# Designing a minibinder against an NfeD-like protein

Our target is an NfeD-like C-terminal domain-containing protein.

Target sequence: MTPLIRYSLLQLPGLLLIASLGWWAWSSGWVSAGTAVALFLVWLLKDALLYPLYRPALERQVPCGGQALVGRHATVITALHPVGRVRVDGESWRARSAHGEPVPAGRGVRVIDAEGLTLTVEPID

Starting binder: PEEYFYLLREIDFNIEMTLFRIIIRRAEARRRAARGEGEEALRELEEEIRRLFRELRRRIEELIREYEEEHMRPEEAEHMPGLRALVDAL

Here is the predicted structure of the unmutated complex.
């Protein structure tokens, strides 16, 4: 799900609230139509200006596949010859050795790349 | 990790509350103008809106400073130029 869609869902309740408040205030005679429209537009401008600040935070909450794990240390659970499994942050992931070399279970490795749900790792010496 | 997101939520909330306060003050000024106090009501409304934005700016600066000093990890420093630009726009 794209960051824009996530941001829209995050801000939609507030936008609906100010639109409803503006309509009610205008229809009740508390403010002019010009005031209600101006405040709604300022609220929209606020949301538009805050999006670039929110975008990085929303991207981090839904990392794509295993790319968020690149640079992390892992422990081999099932020997890599050349594919097996490793544990990263307490979770088991499919992994392959970077150069096709066998890596025995229990060996420490570093995640150097990821493709989908499969990590590419290299032994740590 | 999530502290930057919560910072943004708190900044967002403070801006929203300031906009609510402005609509309230606008409604009050409209009522005063109807009683023949229009010139004084406009002057006081303008002064109050300026005060509300000064308070908003101060509050946002405090939130950013607390985040930078107590929560920010080194890799998160890339967000600070955007936050500073927001404060300067106010």
């Amino acid at each position: 799900m794209t960051p824009l869609i996530r941001y829209s869902l995050l801000q939609l309740p507030g936008l609906l609230l100010i639109a409803s408040l503006g309509w009610w205030a205008w229809s009740s005679g508390w403010v002019s139509a010009g005031t209600a429209v101006a405040l709604f537009l300022v609220w929209l401008l606020k949301d538009a200006l805050l999006y670039p600040l929110y975008r990085p935070a929303l991207e981090r909450q839904v990392p794509c596949g295993g790319q968020a794990l690149v640079g992390r240390h892992a422990t081999v659970i099932t020997a890599l010859h050349p594919v097996g499994r490793v544990r990263v942050d307490g979770e088991s992931w499919r992994a392959r050795s970077a150069h096709g070399e066998p890596v025995p279970a229990g060996r420490g490795v570093r995640v150097i790349d990821a493709e989908g749900l499969t990590l590419t790792v290299e032994p740590i010496d | 990790p999530e502290e930057y997101f919560y910072l943004l939520r708190e900044i967002d909330f403070n801006i929203e509350m300031t906009l609510f306060r402005i609509i309230i003050r606008r409604a009050e000024a409209r009522r005063r103008a109807a009683r023949g106090e229009g010139e004084e009501a406009l002057r006081e409304l303008e002064e109050e809106i300026r005060r509300l934005f000064r308070e908003l700016r101060r509050r946002i600066e405090e939130l950013i400073r607390e985040y930078e000093e107590e929560h920010m990890r080194p890799e998160e420093a890339e967000h600070m130029p955007g936050l500073r630009a927001l404060v300067d726009a106010l």

Every structure here, and the effect of every swap, is predicted by computer rather than measured.

## 1. Positions 20 and 82

We begin with arginine in place of Phe20 and lysine in place of Gly82. The binder's Phe20 nestles among the target's Leu17, Ile18, Leu21 and Trp43, while its Gly82 only grazes target Leu53. Predicted affinity is lower, so the starting design remains our template, the best design so far. No reliable binding arrangement emerges. A charge probably suits that greasy patch poorly, though either swap could be responsible.

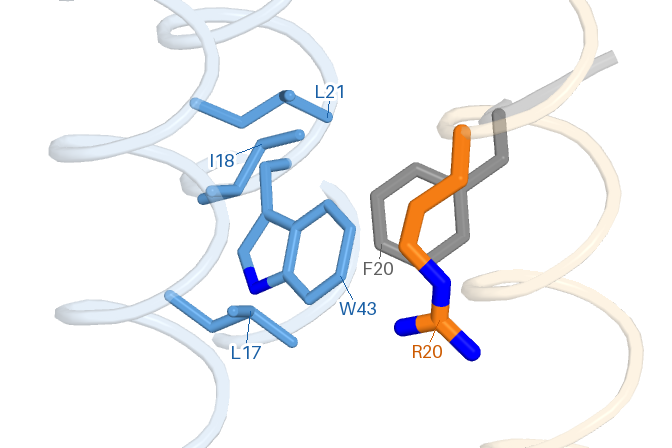
Arginine (orange) in place of Phe20 (gray), with target Leu17, Ile18, Leu21 and Trp43 (blue). Each close-up shows one of several predicted models, with close polar atoms joined by dashes; the description keeps to bonds found in a majority of the models.

## 2. Positions 5 and 16

Next come glutamine in place of Phe5, which rests against target Leu10, Tyr54 and Ala57, and methionine in place of Glu16, which touches target Trp43 and forms a salt bridge with Lys46. This variant is expected to be a much weaker binder. Its placement is uncertain; losing the ring, the charge pair or both may be why.

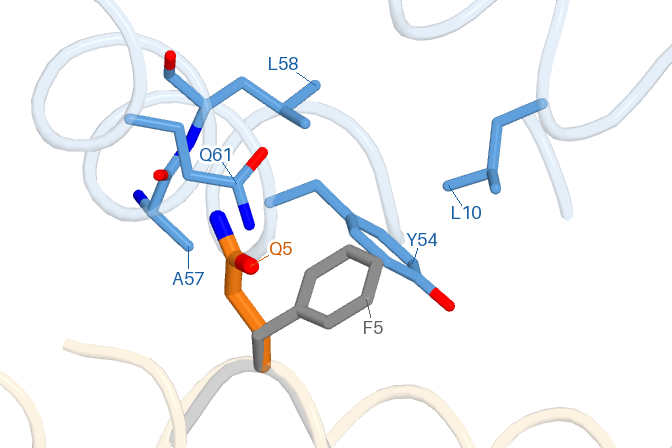
Glutamine in place of Phe5, overlaid on the template's pose near target Leu10, Tyr54 and Ala57.

## 3. Position 9

Now consider tryptophan in place of Arg9. The arginine lies against target Leu10 and Tyr54 and hydrogen-bonds to Gln11 and Tyr54. Predicted affinity falls sharply, and no convincing complex forms. A rigid, bulky ring presumably cannot reproduce arginine's flexible reach and polar tip.

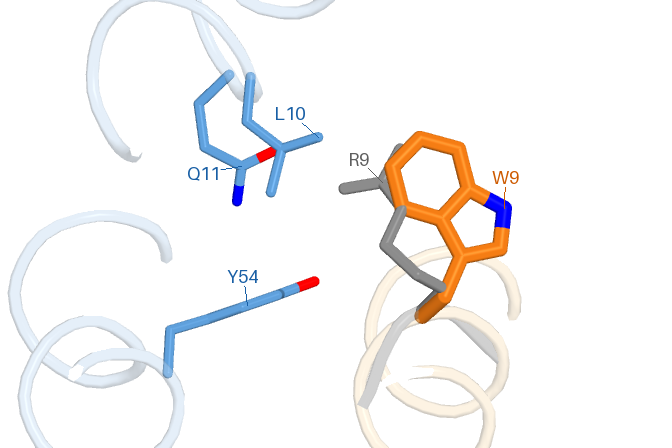
Tryptophan in place of Arg9, overlaid on the template's pose beside target Leu10, Gln11 and Tyr54.

## 4. Position 19

What about glutamate in place of Leu19, which sits against target Val42 and Trp43? The variant comes out far behind in the prediction, with no dependable fit. The likely cost is pulling a carboxylate out of water and onto a nonpolar surface.

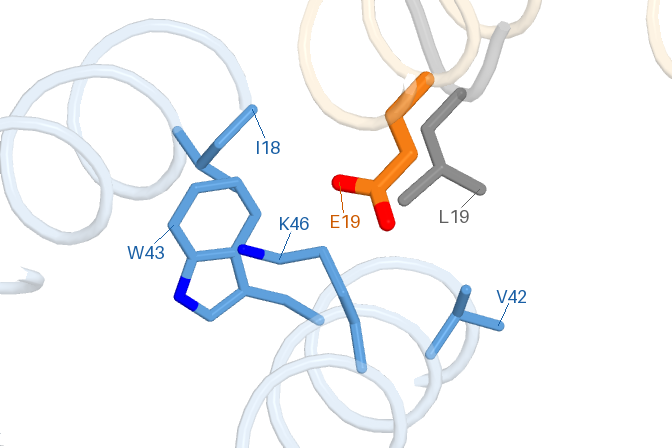
Glutamate in place of Leu19, with target Ile18, Val42, Trp43 and Lys46.

## 5. Positions 9 and 20

Here we have lysine in place of Arg9, the hydrogen-bond partner of target Gln11 and Tyr54, and methionine in place of Phe20, which covers the patch around target Ile18 and Trp43. Together they are expected to reduce affinity greatly, and the binder's position is unresolved. Charge and hydrophobicity are both preserved, so shape or hydrogen-bond geometry seems to matter at one site at least.

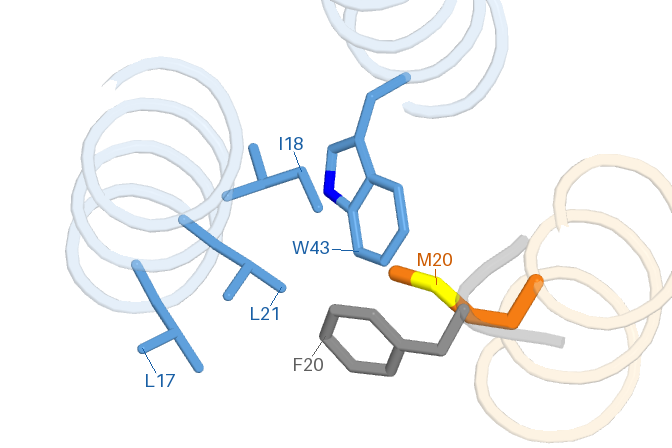
Methionine in place of Phe20, with target Leu17, Ile18, Leu21 and Trp43.

## 6. Position 1

At the binder's tip, we try glutamate in place of Pro1, which has no lasting contact with the target. Predicted affinity is lower. Glu1 gains a salt bridge to target Arg60, but three binder residues give something up: Phe5 its contact with target Ala57, Asp12 its hydrogen bond to target Tyr54, and His79 its packing against target Pro56. Those losses may outweigh the gain.

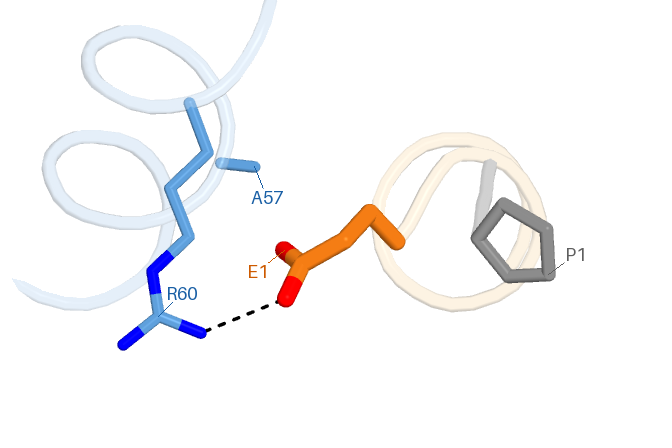
Glutamate in place of Pro1, with target Ala57 and Arg60.

## 7. Position 2

One residue along is aspartate in place of Glu2, another loop residue without a regular partner on the target. This variant is expected to be a stronger binder, and it becomes the template. Asp2 forms a salt bridge with target Arg60, although binder Arg30 loses its hydrogen bond to the backbone of target Gly29. The shorter side chain probably positions the same charge better.

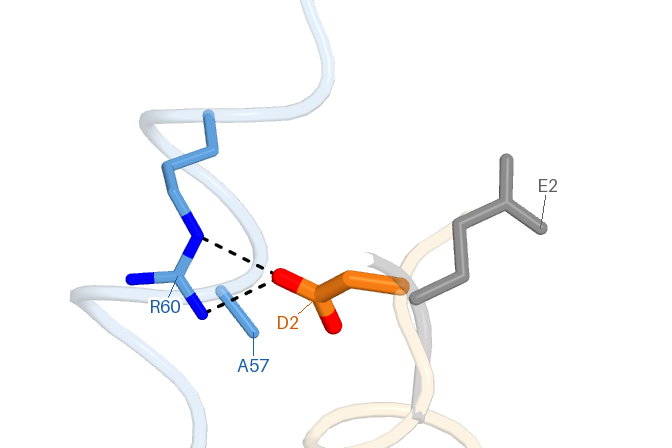
Aspartate in place of Glu2, with target Ala57 and Arg60.

## 8. Positions 2 and 12

We now put isoleucine in place of both Asp2 and Asp12. Asp2 pairs with target Arg60; Asp12 pairs with target Lys46, hydrogen-bonds to Gln11 and Tyr54, touches Leu50 and sits near the like-charged Asp47. Predicted affinity is far lower, and the binder cannot be placed reliably. Removing those polar links plausibly costs more than any relief from repulsion.

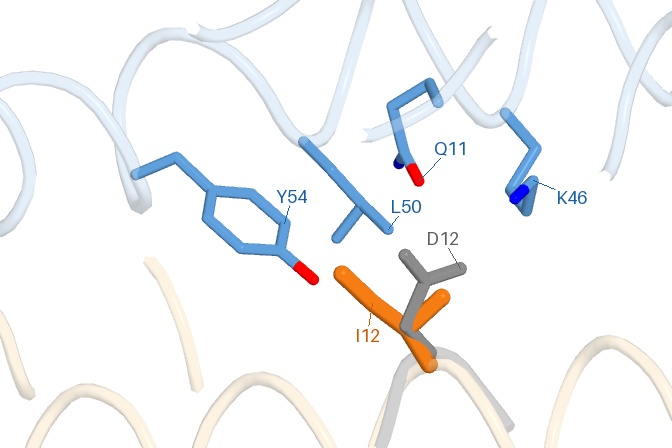
Isoleucine in place of Asp12, overlaid on the template's pose with target Gln11, Lys46, Leu50 and Tyr54.

## 9. Positions 19 and 30

Take tryptophan in place of Leu19, which contacts target Val42 and Trp43, together with valine in place of Arg30, which contacts target Val31 and Ser32. The prediction puts this pair far behind. Trp19 meets target Ile18, Leu39 and Trp43, but Val30 makes no stable contact, and binder Arg26 stops packing against target Thr35. The large ring may disturb the helix's seating, or valine may be too short.

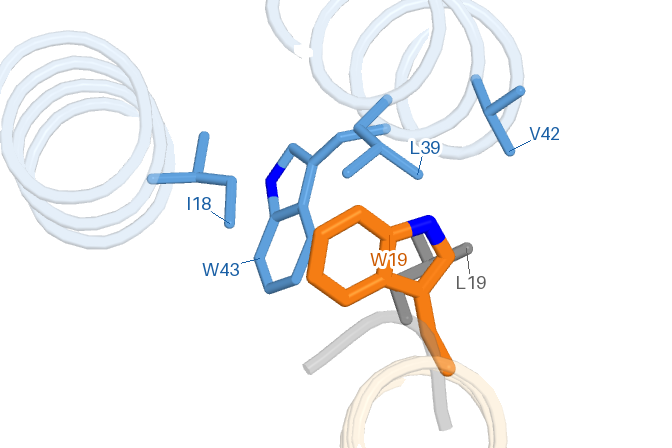
Tryptophan in place of Leu19, with target Ile18, Leu39, Val42 and Trp43.

## 10. Position 4

Our next swap is glutamine in place of Tyr4. The tyrosine leans on target Leu53 and Ala57 and hydrogen-bonds to the Leu53 backbone. We get a much lower predicted affinity. Gln4 bonds to target Arg60 instead, while binder His79 loses its own bond to that arginine and binder Leu86 leaves target Leu50. A new hydrogen bond apparently cannot make up for the ring's contacts.

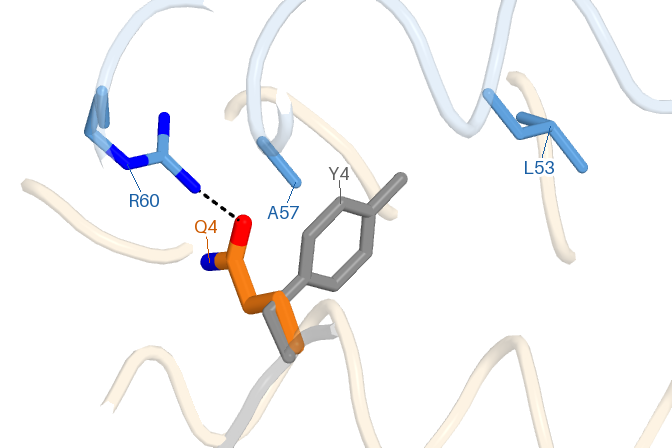
Glutamine in place of Tyr4, with target Leu53, Ala57 and Arg60.

## 11. Positions 8 and 15

This variant carries isoleucine in place of Leu8, which presses on target Leu53 and Tyr54, and glutamine in place of Ile15, which lies along target Lys46. It is expected to bind far more weakly. With no trustworthy structure, we can only suspect altered branching at position 8, lost nonpolar surface at 15, or both.

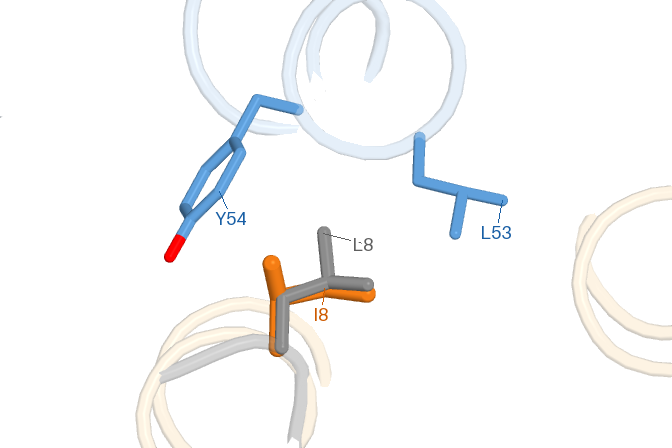
Isoleucine in place of Leu8, with target Leu53 and Tyr54.

## 12. Positions 12 and 86

Isoleucine in place of Asp12 returns, this time with alanine in place of Leu86. Asp12 links target Gln11, Lys46 and Tyr54, and Leu86 reaches from the binder's third helix to target Leu50 and Leu53. Predicted affinity drops steeply, leaving no well-defined complex. Both Ile12 variants fare poorly, which points toward the aspartate's polar network, but neither isolates it.

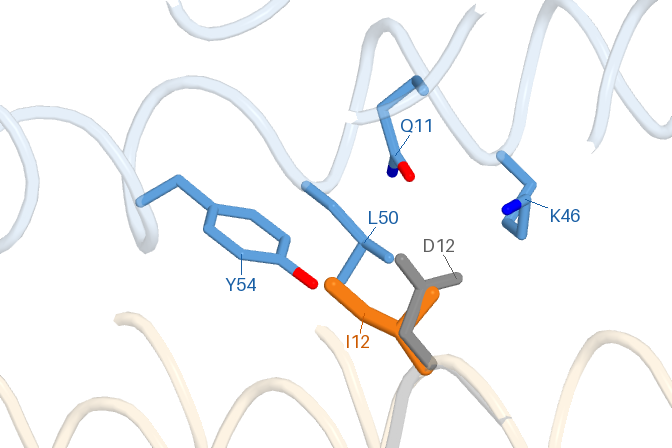
Isoleucine in place of Asp12, superimposed on the template's pose among target Gln11, Lys46, Leu50 and Tyr54.

## 13. Positions 4 and 66

Now we put aspartate in place of both Tyr4, the partner of target Leu53 and Ala57, and Glu66, a second-helix residue with no steady partner there. The variant comes out far behind in the prediction. Asp4 merely brushes target Ala57, Asp66 stays unengaged, and binder Leu86 loses target Leu50 and Leu53. Given variant 10, the missing tyrosine is the likelier cause.

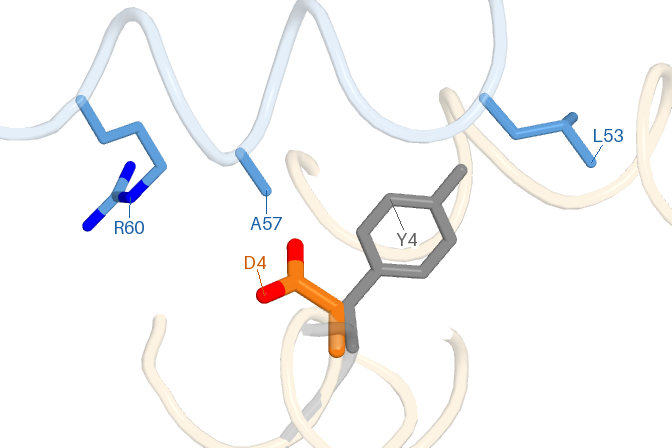
Aspartate in place of Tyr4, with target Leu53, Ala57 and Arg60.

## 14. Position 8

Consider alanine in place of Leu8, the neighbor of target Leu53 and Tyr54. This swap is expected to reduce affinity. Ala8 still touches both, and nearby binder residues gain contacts, including Ile11 with target Leu53. However, position 8's backbone hydrogen bond to target Tyr54 disappears, as does the bond from binder His79 to target Arg60. The rearrangement seems to compensate incompletely for leucine's bulk.

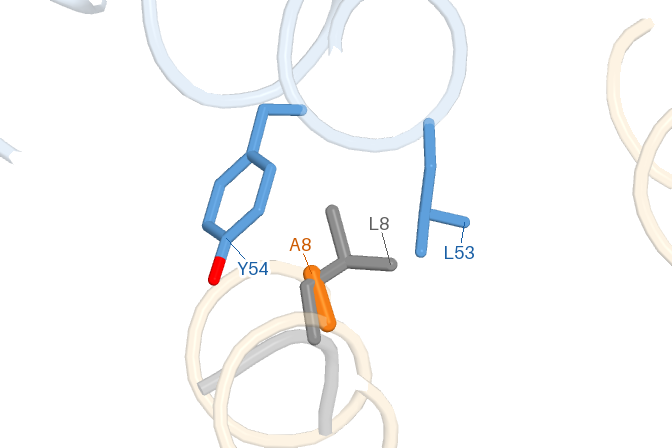
Alanine in place of Leu8, with target Leu53 and Tyr54.

## 15. Position 76

On the third helix, we try arginine in place of Glu76, which has no persistent target contact. Predicted affinity is about the same, and the template stays. Arg76 finds no partner either, which probably explains why reversing the charge matters so little.

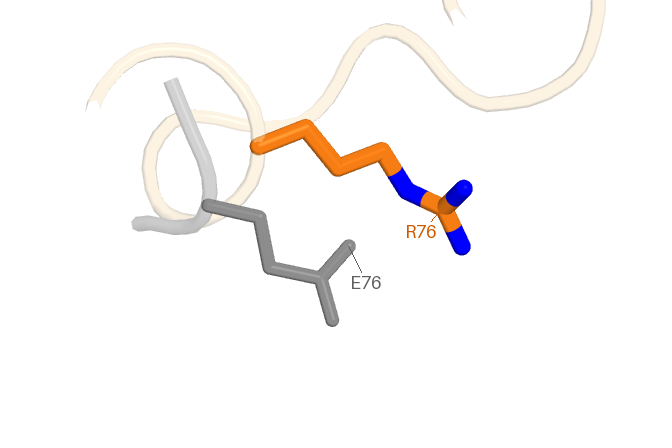
Arginine in place of Glu76, with no target residue near enough to draw.

## 16. Position 5

What happens with tryptophan in place of Phe5, the ring against target Leu10, Tyr54 and Ala57? The prediction is roughly a tie, so we keep phenylalanine. Trp5 holds on to target Leu10 and Tyr54 and trades Ala57 for Leu58 and Gln61, while binder Leu8 loses its backbone hydrogen bond. The site appears to accept a larger aromatic without rewarding it.

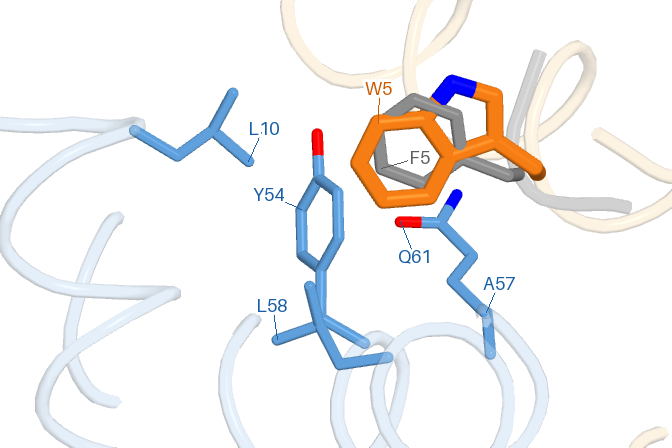
Tryptophan in place of Phe5, with target Leu10, Tyr54, Ala57, Leu58 and Gln61.

## 17. Positions 19 and 23

Here are isoleucine in place of Leu19, which touches target Val42 and Trp43, and leucine in place of Ile23, which touches target Leu39. The pair is expected to enhance affinity, and both swaps join Asp2 in the template. Ile19 adds target Leu39 to the old contacts, Leu23 adds target Leu21 and Val31, and binder Ile22 now reaches Leu39 too. Shifting the branch points likely improves the nonpolar fit, though we cannot credit either swap alone.

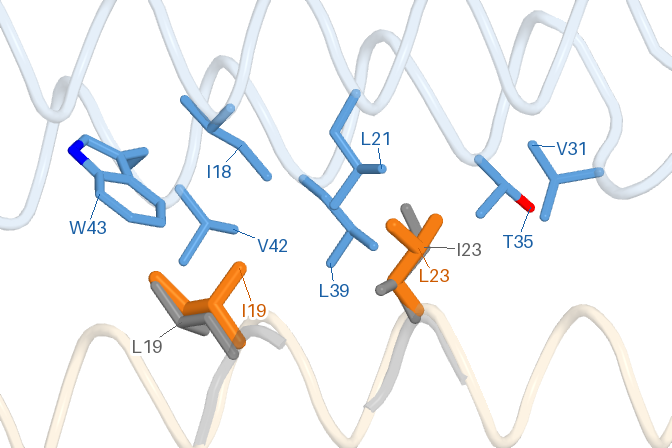
Isoleucine in place of Leu19 and leucine in place of Ile23, with target Leu21, Val31, Leu39, Val42 and Trp43.

## 18. Position 2

We revisit isoleucine in place of Asp2, the salt-bridge partner of target Arg60, now as a single swap. The result is a weaker predicted binder. Ile2 does not engage the target consistently, supporting the idea that the charge pair is what makes aspartate useful.

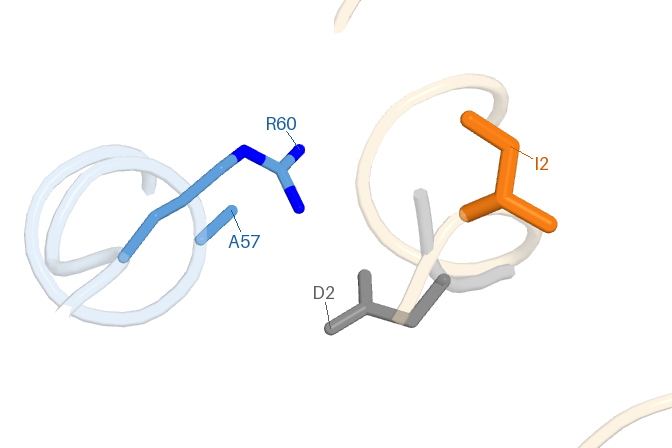
Isoleucine in place of Asp2, with target Ala57 and Arg60.

## 19. Positions 16 and 20

Now take leucine in place of Glu16 and valine in place of Phe20. Glu16 touches target Trp43 and pairs with Lys46, close to the like-charged Asp47; Phe20 spans target Leu17, Ile18, Leu21 and Trp43. Predicted affinity is far lower, with no credible bound structure. Leucine cannot form the salt bridge and valine probably underfills the patch, so either may contribute.

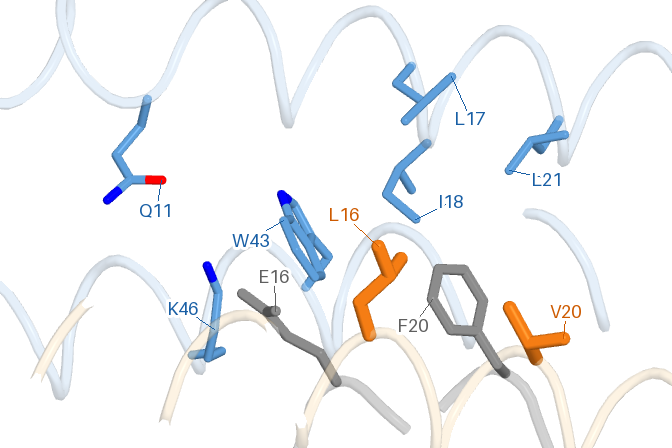
Leucine in place of Glu16 and valine in place of Phe20, with target Leu17, Ile18, Leu21, Trp43 and Lys46.

## What this target wants

The best design is variant 17, carrying Asp2, Ile19 and Leu23. Its interface is modelled with confidence, and it is expected to be a much stronger binder than the starting design.

Final sequence: PDEYFYLLREIDFNIEMTIFRILIRRAEARRRAARGEGEEALRELEEEIRRLFRELRRRIEELIREYEEEHMRPEEAEHMPGLRALVDAL

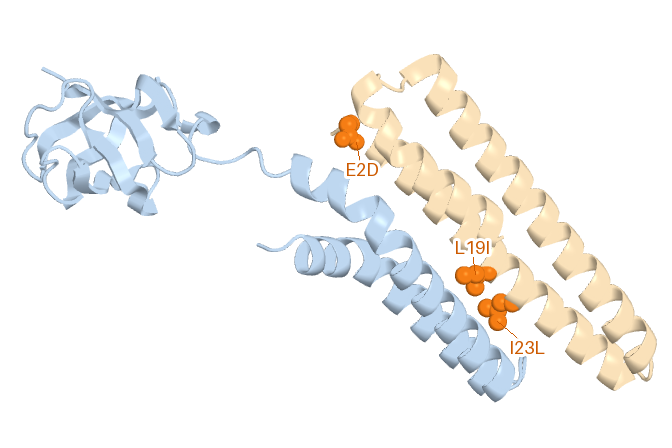
The final complex, with the target pale blue, the binder pale orange and side chains changed from the start as orange spheres.

The predictions favor an interface carried by the binder's first helix, supported by His79 and Leu86 from its third. At the near end, they favor tyrosine at 4, phenylalanine or tryptophan at 5 and leucine at 8, covering target Leu53, Tyr54 and their neighbors. Aspartate at 2 adds a useful salt bridge to target Arg60, although reaching that arginine from position 1 brings a net loss.

In the middle, they favor polar partners: binder Arg9 and Asp12 for target Gln11 and Tyr54, and binder Asp12 and Glu16 for target Lys46. Farther along, they favor closely fitted hydrophobic side chains, with isoleucine at 19, phenylalanine at 20 and leucine at 23 facing the surface around target Leu21, Leu39 and Trp43. Our evidence for positions 12, 16, 20 and 23 comes only from paired swaps.

The predictions argue against burying a charge in that hydrophobic stretch, replacing the polar partners with greasy residues, or shrinking the side chains at 4 and 8. They also suggest judging each new contact by what the rest of the interface gives up to make it.